Student: The target is a helix-turn-helix protein from Spirosomataceae, possibly just one domain of it: MKSKKDLIVDAQPVKEKSVIKLIVEGEEGSLWGRVEYENNLIVDEADSIEQLQKQMRQLLSDFHDLDSKSYEFVIEFDLTAFFIEFDFLKMTKIAELSGLNGSLVRQYATGKKHPSAKQAEKIENAVKQLAQQLSNVHIYAR

The starting minibinder is: NIKEDLEELVSKIPGLSASISKLMVIALETTVEILAEELGISEEKVTEAIQKAITANAEHEIMKLFSKKGSFVPVDLKAMKEIVEEALNN

The predicted pose of the binder on its target:
């Protein structure tokens, strides 16, 4: 008599998911991710955050037998990675919303300079305000 | 500086692609930062300890730290901490 493990279906995600921090940095047009889990440092590279998360979930499964349904990533970007992933955002407009110089923001985006925690917070707040404004938009069909 | 020292260390590992070598440098830089904080010593001292330990143990031991299943990268931070501690005590 065969084991019928494929008959067990759990369609209800009732348990709390743990949170794993995924730090993402940009260099040379690529995204570099790192995770610290149970004394292991896991790093990988991808062209998008979607692909990087997929690769990182595979590595956590392969090396730690961690079920990808048991956790969610909390993603932290450096500004280079942020503008690689969100390349449709105009840097000059993000700088304006942040109260920062456009040339300075471009230097952060290319990695020539790194923002202070305070400057990073200004940019994060501007991005969050933009997201809130966009959520209120209604498009009228003529 | 620390990045250049780690780049030189990784350059001694044969058969690595440029992108894998770069990932290893990033992993080592991050490991140095973590261990320096845990051990309460400078990143320079951690780097020197890693260089000493890996040079003494040949390239094969480096590969064990980075590629146990043919996939790149988990660094065993506990094993790296032990390697650093041993190097500092000698």
């Amino acid at each position: 008599m065969k084991s019928k493990k494929d008959l067990i279906v759990d369609a209800q995600p009732v348990k709390e998911k743990s949170v794993i921090k995924l730090i993402v940095e940009g260099e040379e047009g690529s995204l570099w991710g790192r995770v610290e889990y149970e004394n292991n440092l896991i790093v990988d590279e991808a062209d998008s955050i979607e692909q990087l998360q997929k690769q990182m979930r595979q590595l956590l499964s392969d090396f730690h037998d961690l079920d990808s349904k048991s956790y969610e990533f909390v993603i932290e970007f450096d500004l280079t990675a942020f503008f690689i992933e969100f390349d449709f955002l105009k840097m000059t407009k993000i700088a304006e919303l942040s109260g920062l110089n456009g040339s300075l923001v471009r230097q952060y985006a290319t990695g020539k300079k790194h923002p202070s925690a305070k400057q990073a917070e200004k940019i994060e707040n501007a991005v969050k305000q933009l997201a809130q404004q966009l959520s209120n938009v209604h498009i009228y069909a003529r | 500086n620390i990045k250049e020292d780690l780049e030189e260390l990784v350059s001694k590992i044969p058969g690595l692609s440029a992108s894998i070598s770069k990932l290893m440098v990033i992993a080592l830089e991050t490991t140095v930062e973590i261990l320096a904080e845990e051990l309460g010593i400078s990143e320079e001292k951690v780097t020197e300890a890693i260089q000493k330990a890996i040079t003494a143990n040949a390239e094969h031991e480096i590969m064990k730290l980075f590629s146990k299943k043919g996939s790149f990268v988990p660094v065993d931070l506990k094993a790296m901490k032990e390697i650093v501690e041993e190097a500092l005590n000698n």

All structures here are predicted, and every effect on binding is judged from those models, not measured.

The first step is I34F, in the binder's second helix. What happens?

Tutor: The modelled interface deteriorates sharply. I34 only grazes target E36, yet with phenylalanine no reliable complex emerges. The ring may be too bulky for this spot.

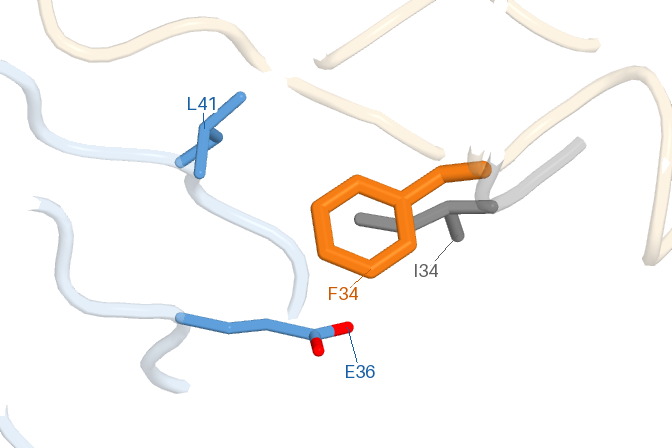
I34F near target E36 and L41, with the old side chain gray, the new one orange and target residues blue. In every panel, a dashed line is a polar contact in that particular model; only those that persist from model to model count as bonds in the text.

Student: What about K69R, in a binder loop?

Tutor: It is predicted to be neutral. Arginine keeps lysine's contact with target F63 and adds a salt bridge to target D62, but an exposed charge pair may gain little over contact with water. We keep lysine.

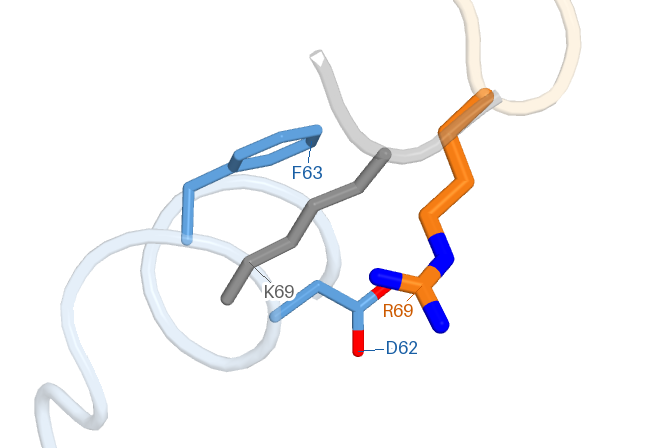
K69R beside target D62 and F63, with the old binder laid onto the new pose.

Student: And L23F, in the second helix?

Tutor: The modelled interface is about as good as before. Leucine rests against target W32 and D44, phenylalanine against W32 and V43. Elsewhere, binder V75 gains contact with target L41, while binder F72 loses target V43. Either hydrophobic side chain seems to suit W32, and leucine stays.

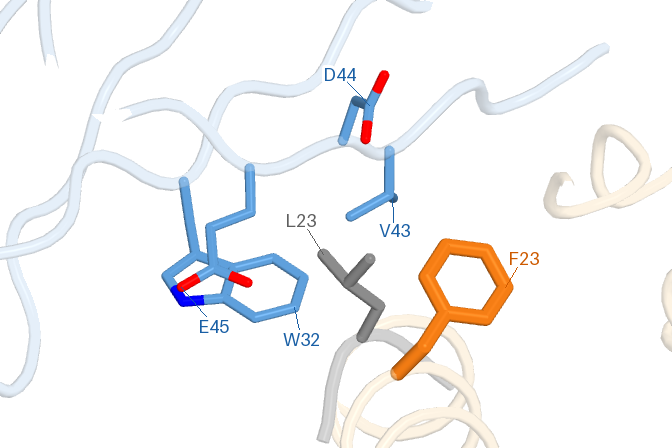
L23F with target W32, V43, D44 and E45.

Student: How does V75E fare, in the binder's second strand?

Tutor: It is predicted to be strongly deleterious. V75's backbone hydrogen-bonds to target N40 and L41, pairing the two proteins strand to strand. Glutamate leaves the placement uncertain, perhaps because it favors strands less and brings charge beside the hydrophobic L41.

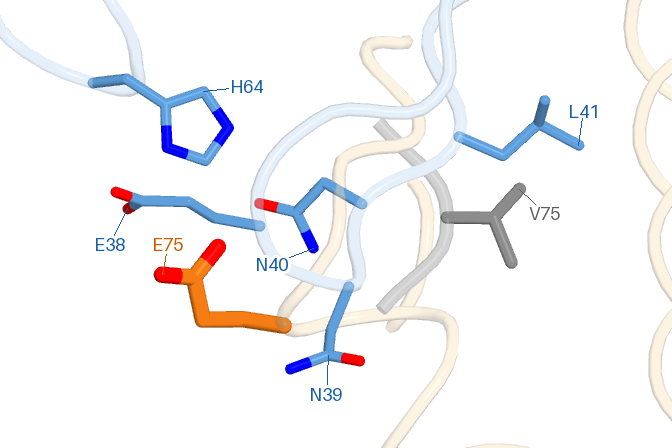
V75E near target N39, N40 and L41, with the variant laid onto the earlier design's pose.

Student: What does I34H do?

Tutor: The modelled interface deteriorates, though less than with phenylalanine. The light touch on target E36 again gives way to an uncertain pose. Both rings may fit less well than a branched aliphatic side chain.

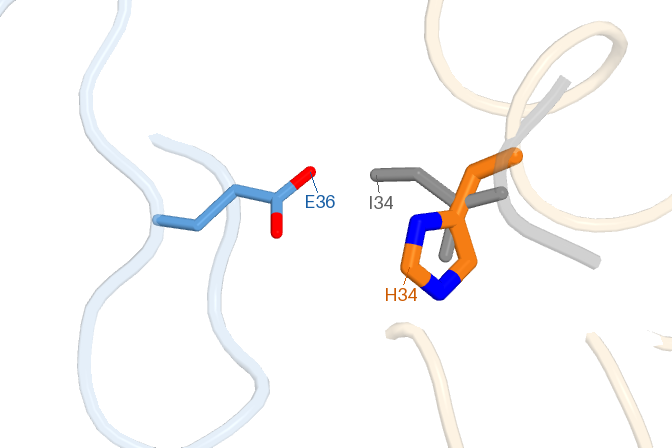
I34H beside target E36.

Student: And V75I?

Tutor: This replacement is predicted to be neutral. Isoleucine keeps the backbone bond to target L41 and also leans against that residue, while the bond to N40 and binder F72's contact with target V43 drop out. Being hydrophobic and beta-branched like valine probably preserves the pairing. The starting design is still the running best.

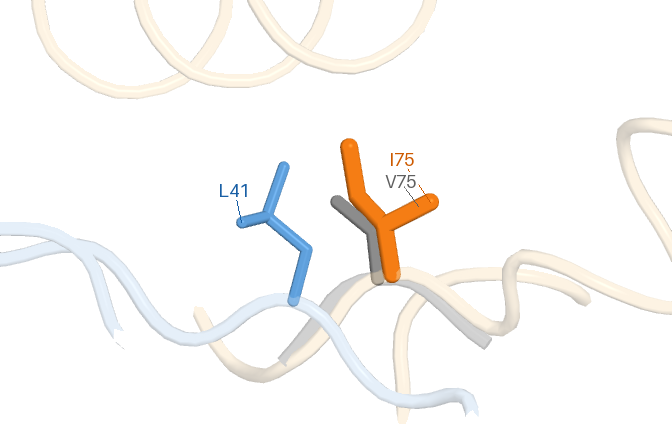
V75I beside target L41.

Student: What about the next residue along, with D76E?

Tutor: The modelled interface deteriorates greatly. D76 merely brushes target N39 and N40, yet glutamate yields no dependable pose. The charge is unchanged, so side-chain length or shape may matter.

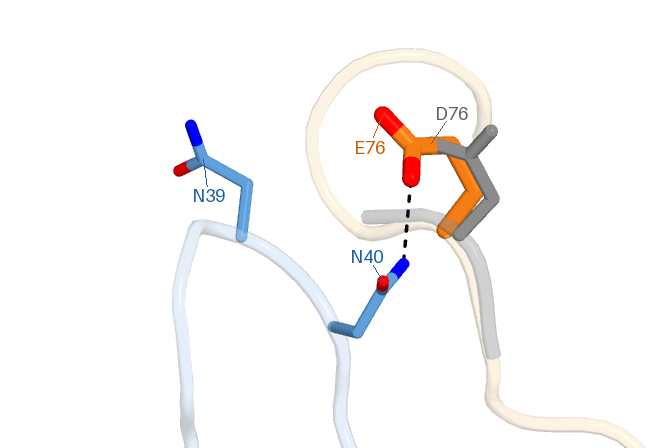
D76E near target N39 and N40.

Student: And D76A?

Tutor: That is predicted to be highly deleterious too, with the binder's position again unresolved. The slight target contacts don't explain it. Aspartate often caps the start of a helix, and one begins at binder L77, so D76 may support the binder's own shape.

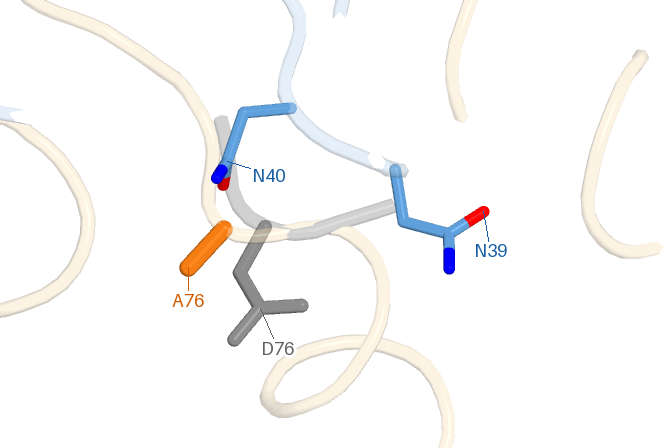
D76A near target N39 and N40.

Student: Back in the loop, what comes of K69G?

Tutor: The modelled interface improves, making this the running best. Lysine's contact with target F63 disappears, and glycine has no lasting contact of its own, so the contacts don't explain the gain. Glycine may let the loop bend in a way that neither lysine nor arginine favors.

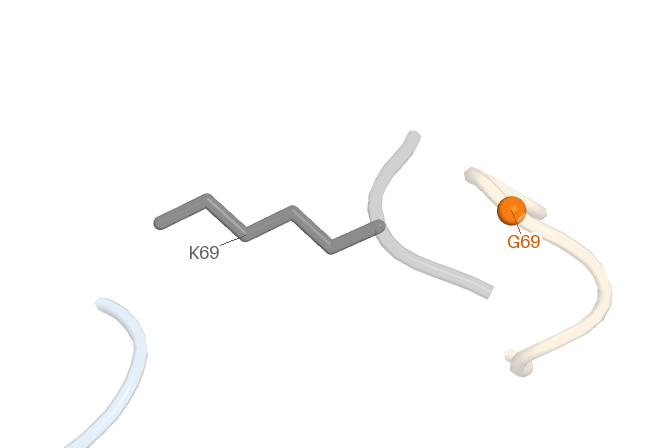
K69G, with the old binder laid onto the new pose and no target residue close enough to draw.

Student: On that design, how does K22P do, in the second helix?

Tutor: It is predicted to be deleterious. K22 forms salt bridges with target E27 and E28 and lies against W32. Proline holds none of these and may also disturb the helix. Contact with target V43 shifts from binder L23 to A27.

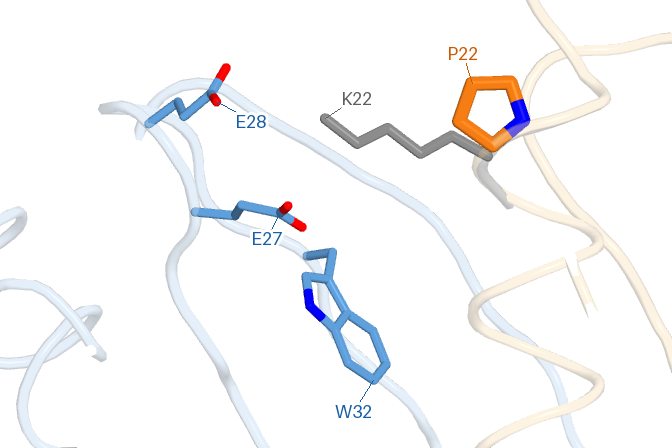
K22P with target E27, E28 and W32.

Student: And K22R?

Tutor: The predicted effect is neutral. Arginine gives up lysine's partners for a salt bridge to target E45, and binder A27 settles against target V43. With several glutamates in reach, either positive residue appears to serve. Lysine remains.

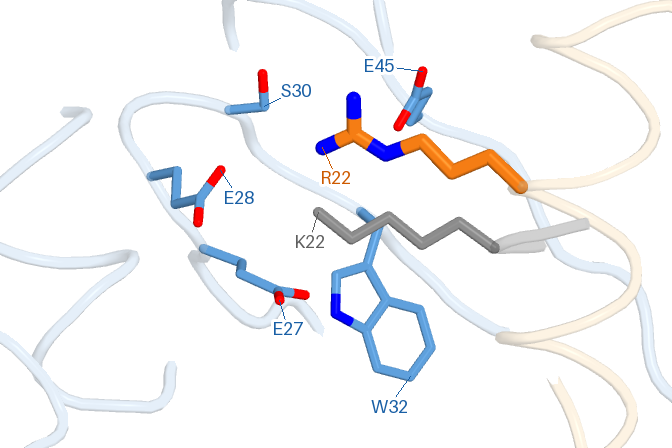
K22R with target E27, E28, W32 and E45.

Student: What happens with A27E, in the same helix?

Tutor: The modelled interface deteriorates severely. Alanine sits just within reach of target L41 and V43, and with glutamate there is no trustworthy pose. A larger, charged group probably cannot be accommodated against these hydrophobic residues.

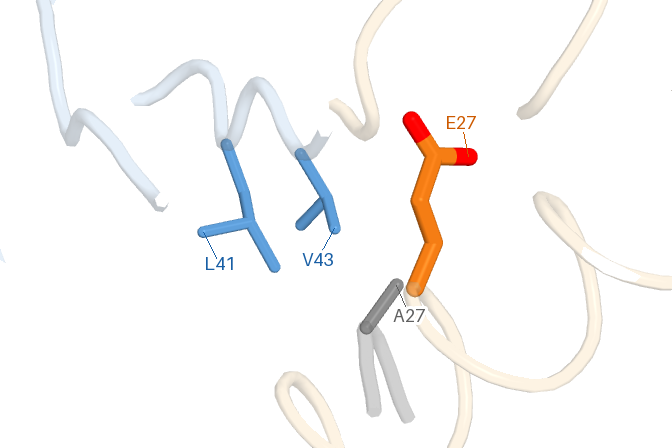
A27E near target L41 and V43.

Student: What about D76L?

Tutor: It is predicted to be very deleterious. The faint contacts with target N39 and N40 give way to another unresolved complex. Leucine resembles aspartate in shape, and glutamate shares its charge, but like alanine neither can stand in for it. The position seems to need a short polar side chain.

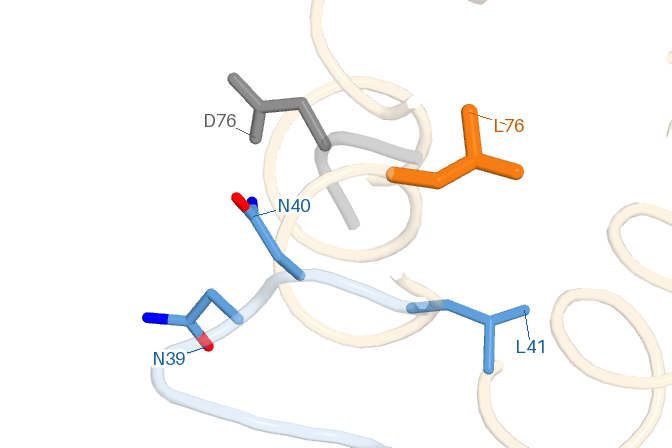
D76L near target N39, N40 and L41, with the variant laid onto the earlier design's pose.

Student: And P74I, in the second strand?

Tutor: The modelled interface improves greatly. Isoleucine touches the same target residues as proline: N40, I42 and F63. Nearby, binder S67 now meets target F63, while binder S71 hydrogen-bonds to target D44 and binder F72 rests against it. Binder K22 loses target E28, and both K22 and L23 lose target W32. Isoleucine favors strands and restores a backbone NH, so it plausibly seats this segment better. K69G+P74I is now the running best.

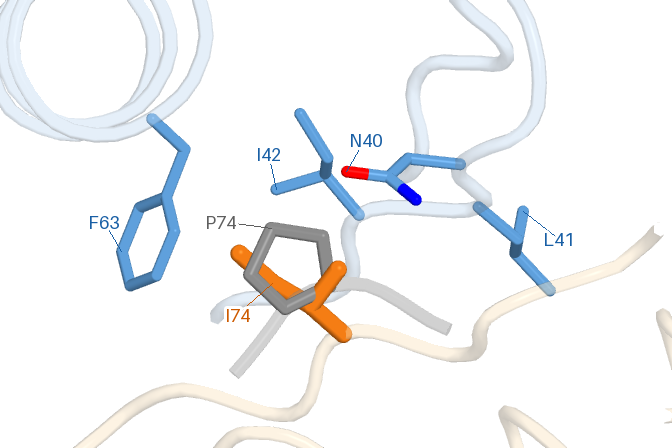
P74I with target N40, L41, I42 and F63.

Student: How about K78R, in the fifth helix?

Tutor: It is predicted to be neutral. Both long, positive side chains lie against target N39, so little changes and lysine is kept.

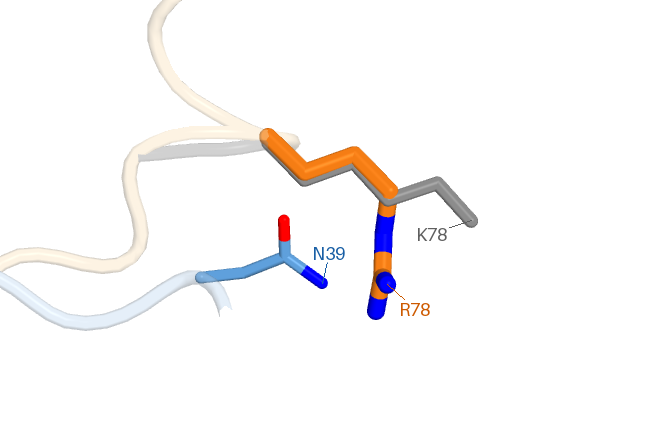
K78R beside target N39.

Student: What does F72N do, in the second strand?

Tutor: The modelled interface deteriorates. Phenylalanine touches target D44, L59 and F63, whereas asparagine reaches only the first two. A small polar group probably covers the hydrophobic face of this target helix less well than an aromatic ring.

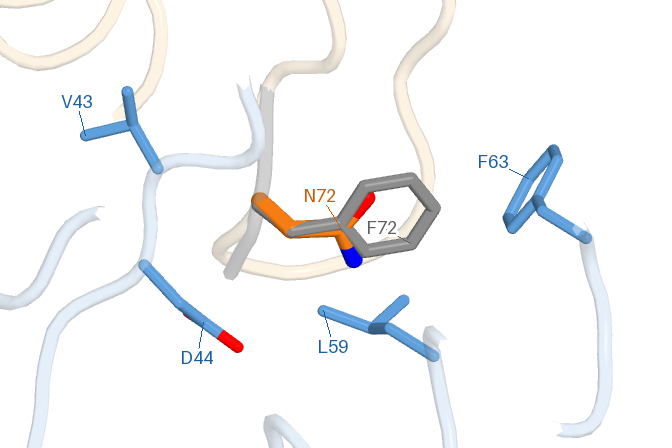
F72N with target V43, D44, L59 and F63.

Student: And I26Y, in the second helix?

Tutor: This replacement is predicted to be beneficial, and it joins the running best. Isoleucine touches only target W32. Tyrosine spreads across target E25, W32, R34 and V43, hydrogen-bonding to E25 and R34. A ring with a polar tip seems well matched to this mixed surface.

Binder K22 regains target E28 and W32, and binder L23 regains W32. Target E36 loses its contact with binder L77, but also its unfavorable closeness to binder E38.

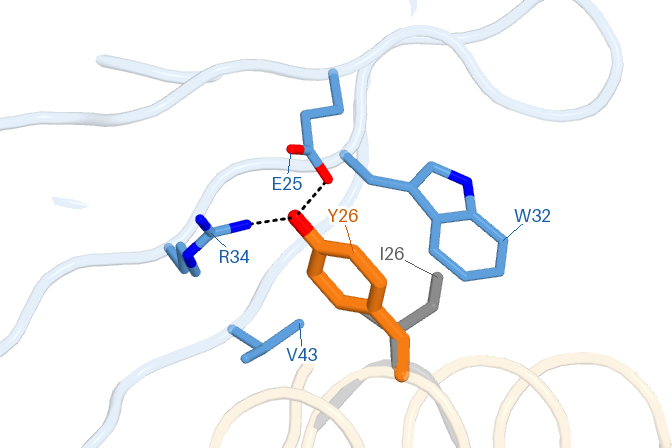
I26Y with target E25, W32, R34 and V43.

Student: Which design is best overall?

Tutor: K69G+P74I+I26Y, whose interface is confidently modelled and predicted to be far better than the starting one. Its sequence is: NIKEDLEELVSKIPGLSASISKLMVYALETTVEILAEELGISEEKVTEAIQKAITANAEHEIMKLFSKGGSFVIVDLKAMKEIVEEALNN

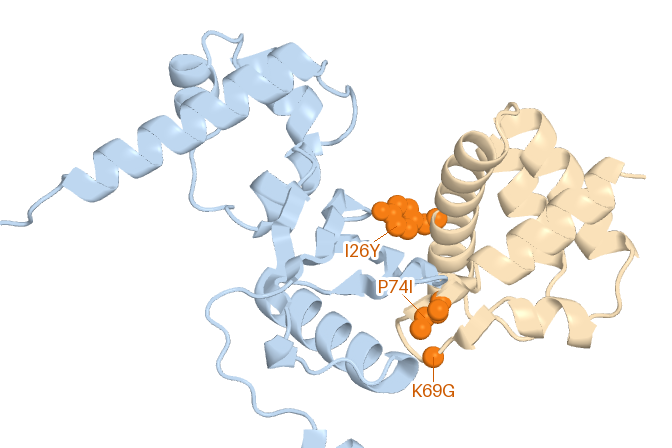
The final complex, with the target pale blue, the binder pale orange and side chains that differ from the start as orange spheres.

Student: So what does this target want from a binder?

Tutor: The predictions favor a strand and a helix working together. Along the strand, binder V73, V75 and the adjoining L77 make backbone hydrogen bonds to target V43, L41 and N39. The preferred side chains are aromatic at binder 72, against target L59 and F63, isoleucine at 74, against target I42 and F63, and valine or isoleucine at 75. Aspartate is favored at 76 and glycine at loop position 69, although neither makes much contact.

Along the binder's helix, the models favor lysine or arginine at 22 for the target's glutamates, a hydrophobic residue at 23 for target W32, and tyrosine at 26 to reach target E25 and R34. Binder T30 rests on target R34 and L41, with alanine preferred at 27 and isoleucine at 34.

They disfavor glutamate at binder 27 or 75, beside target L41, as well as rings at 34, proline at 22 or 74, a small polar residue at 72, and glutamate, alanine or leucine at 76.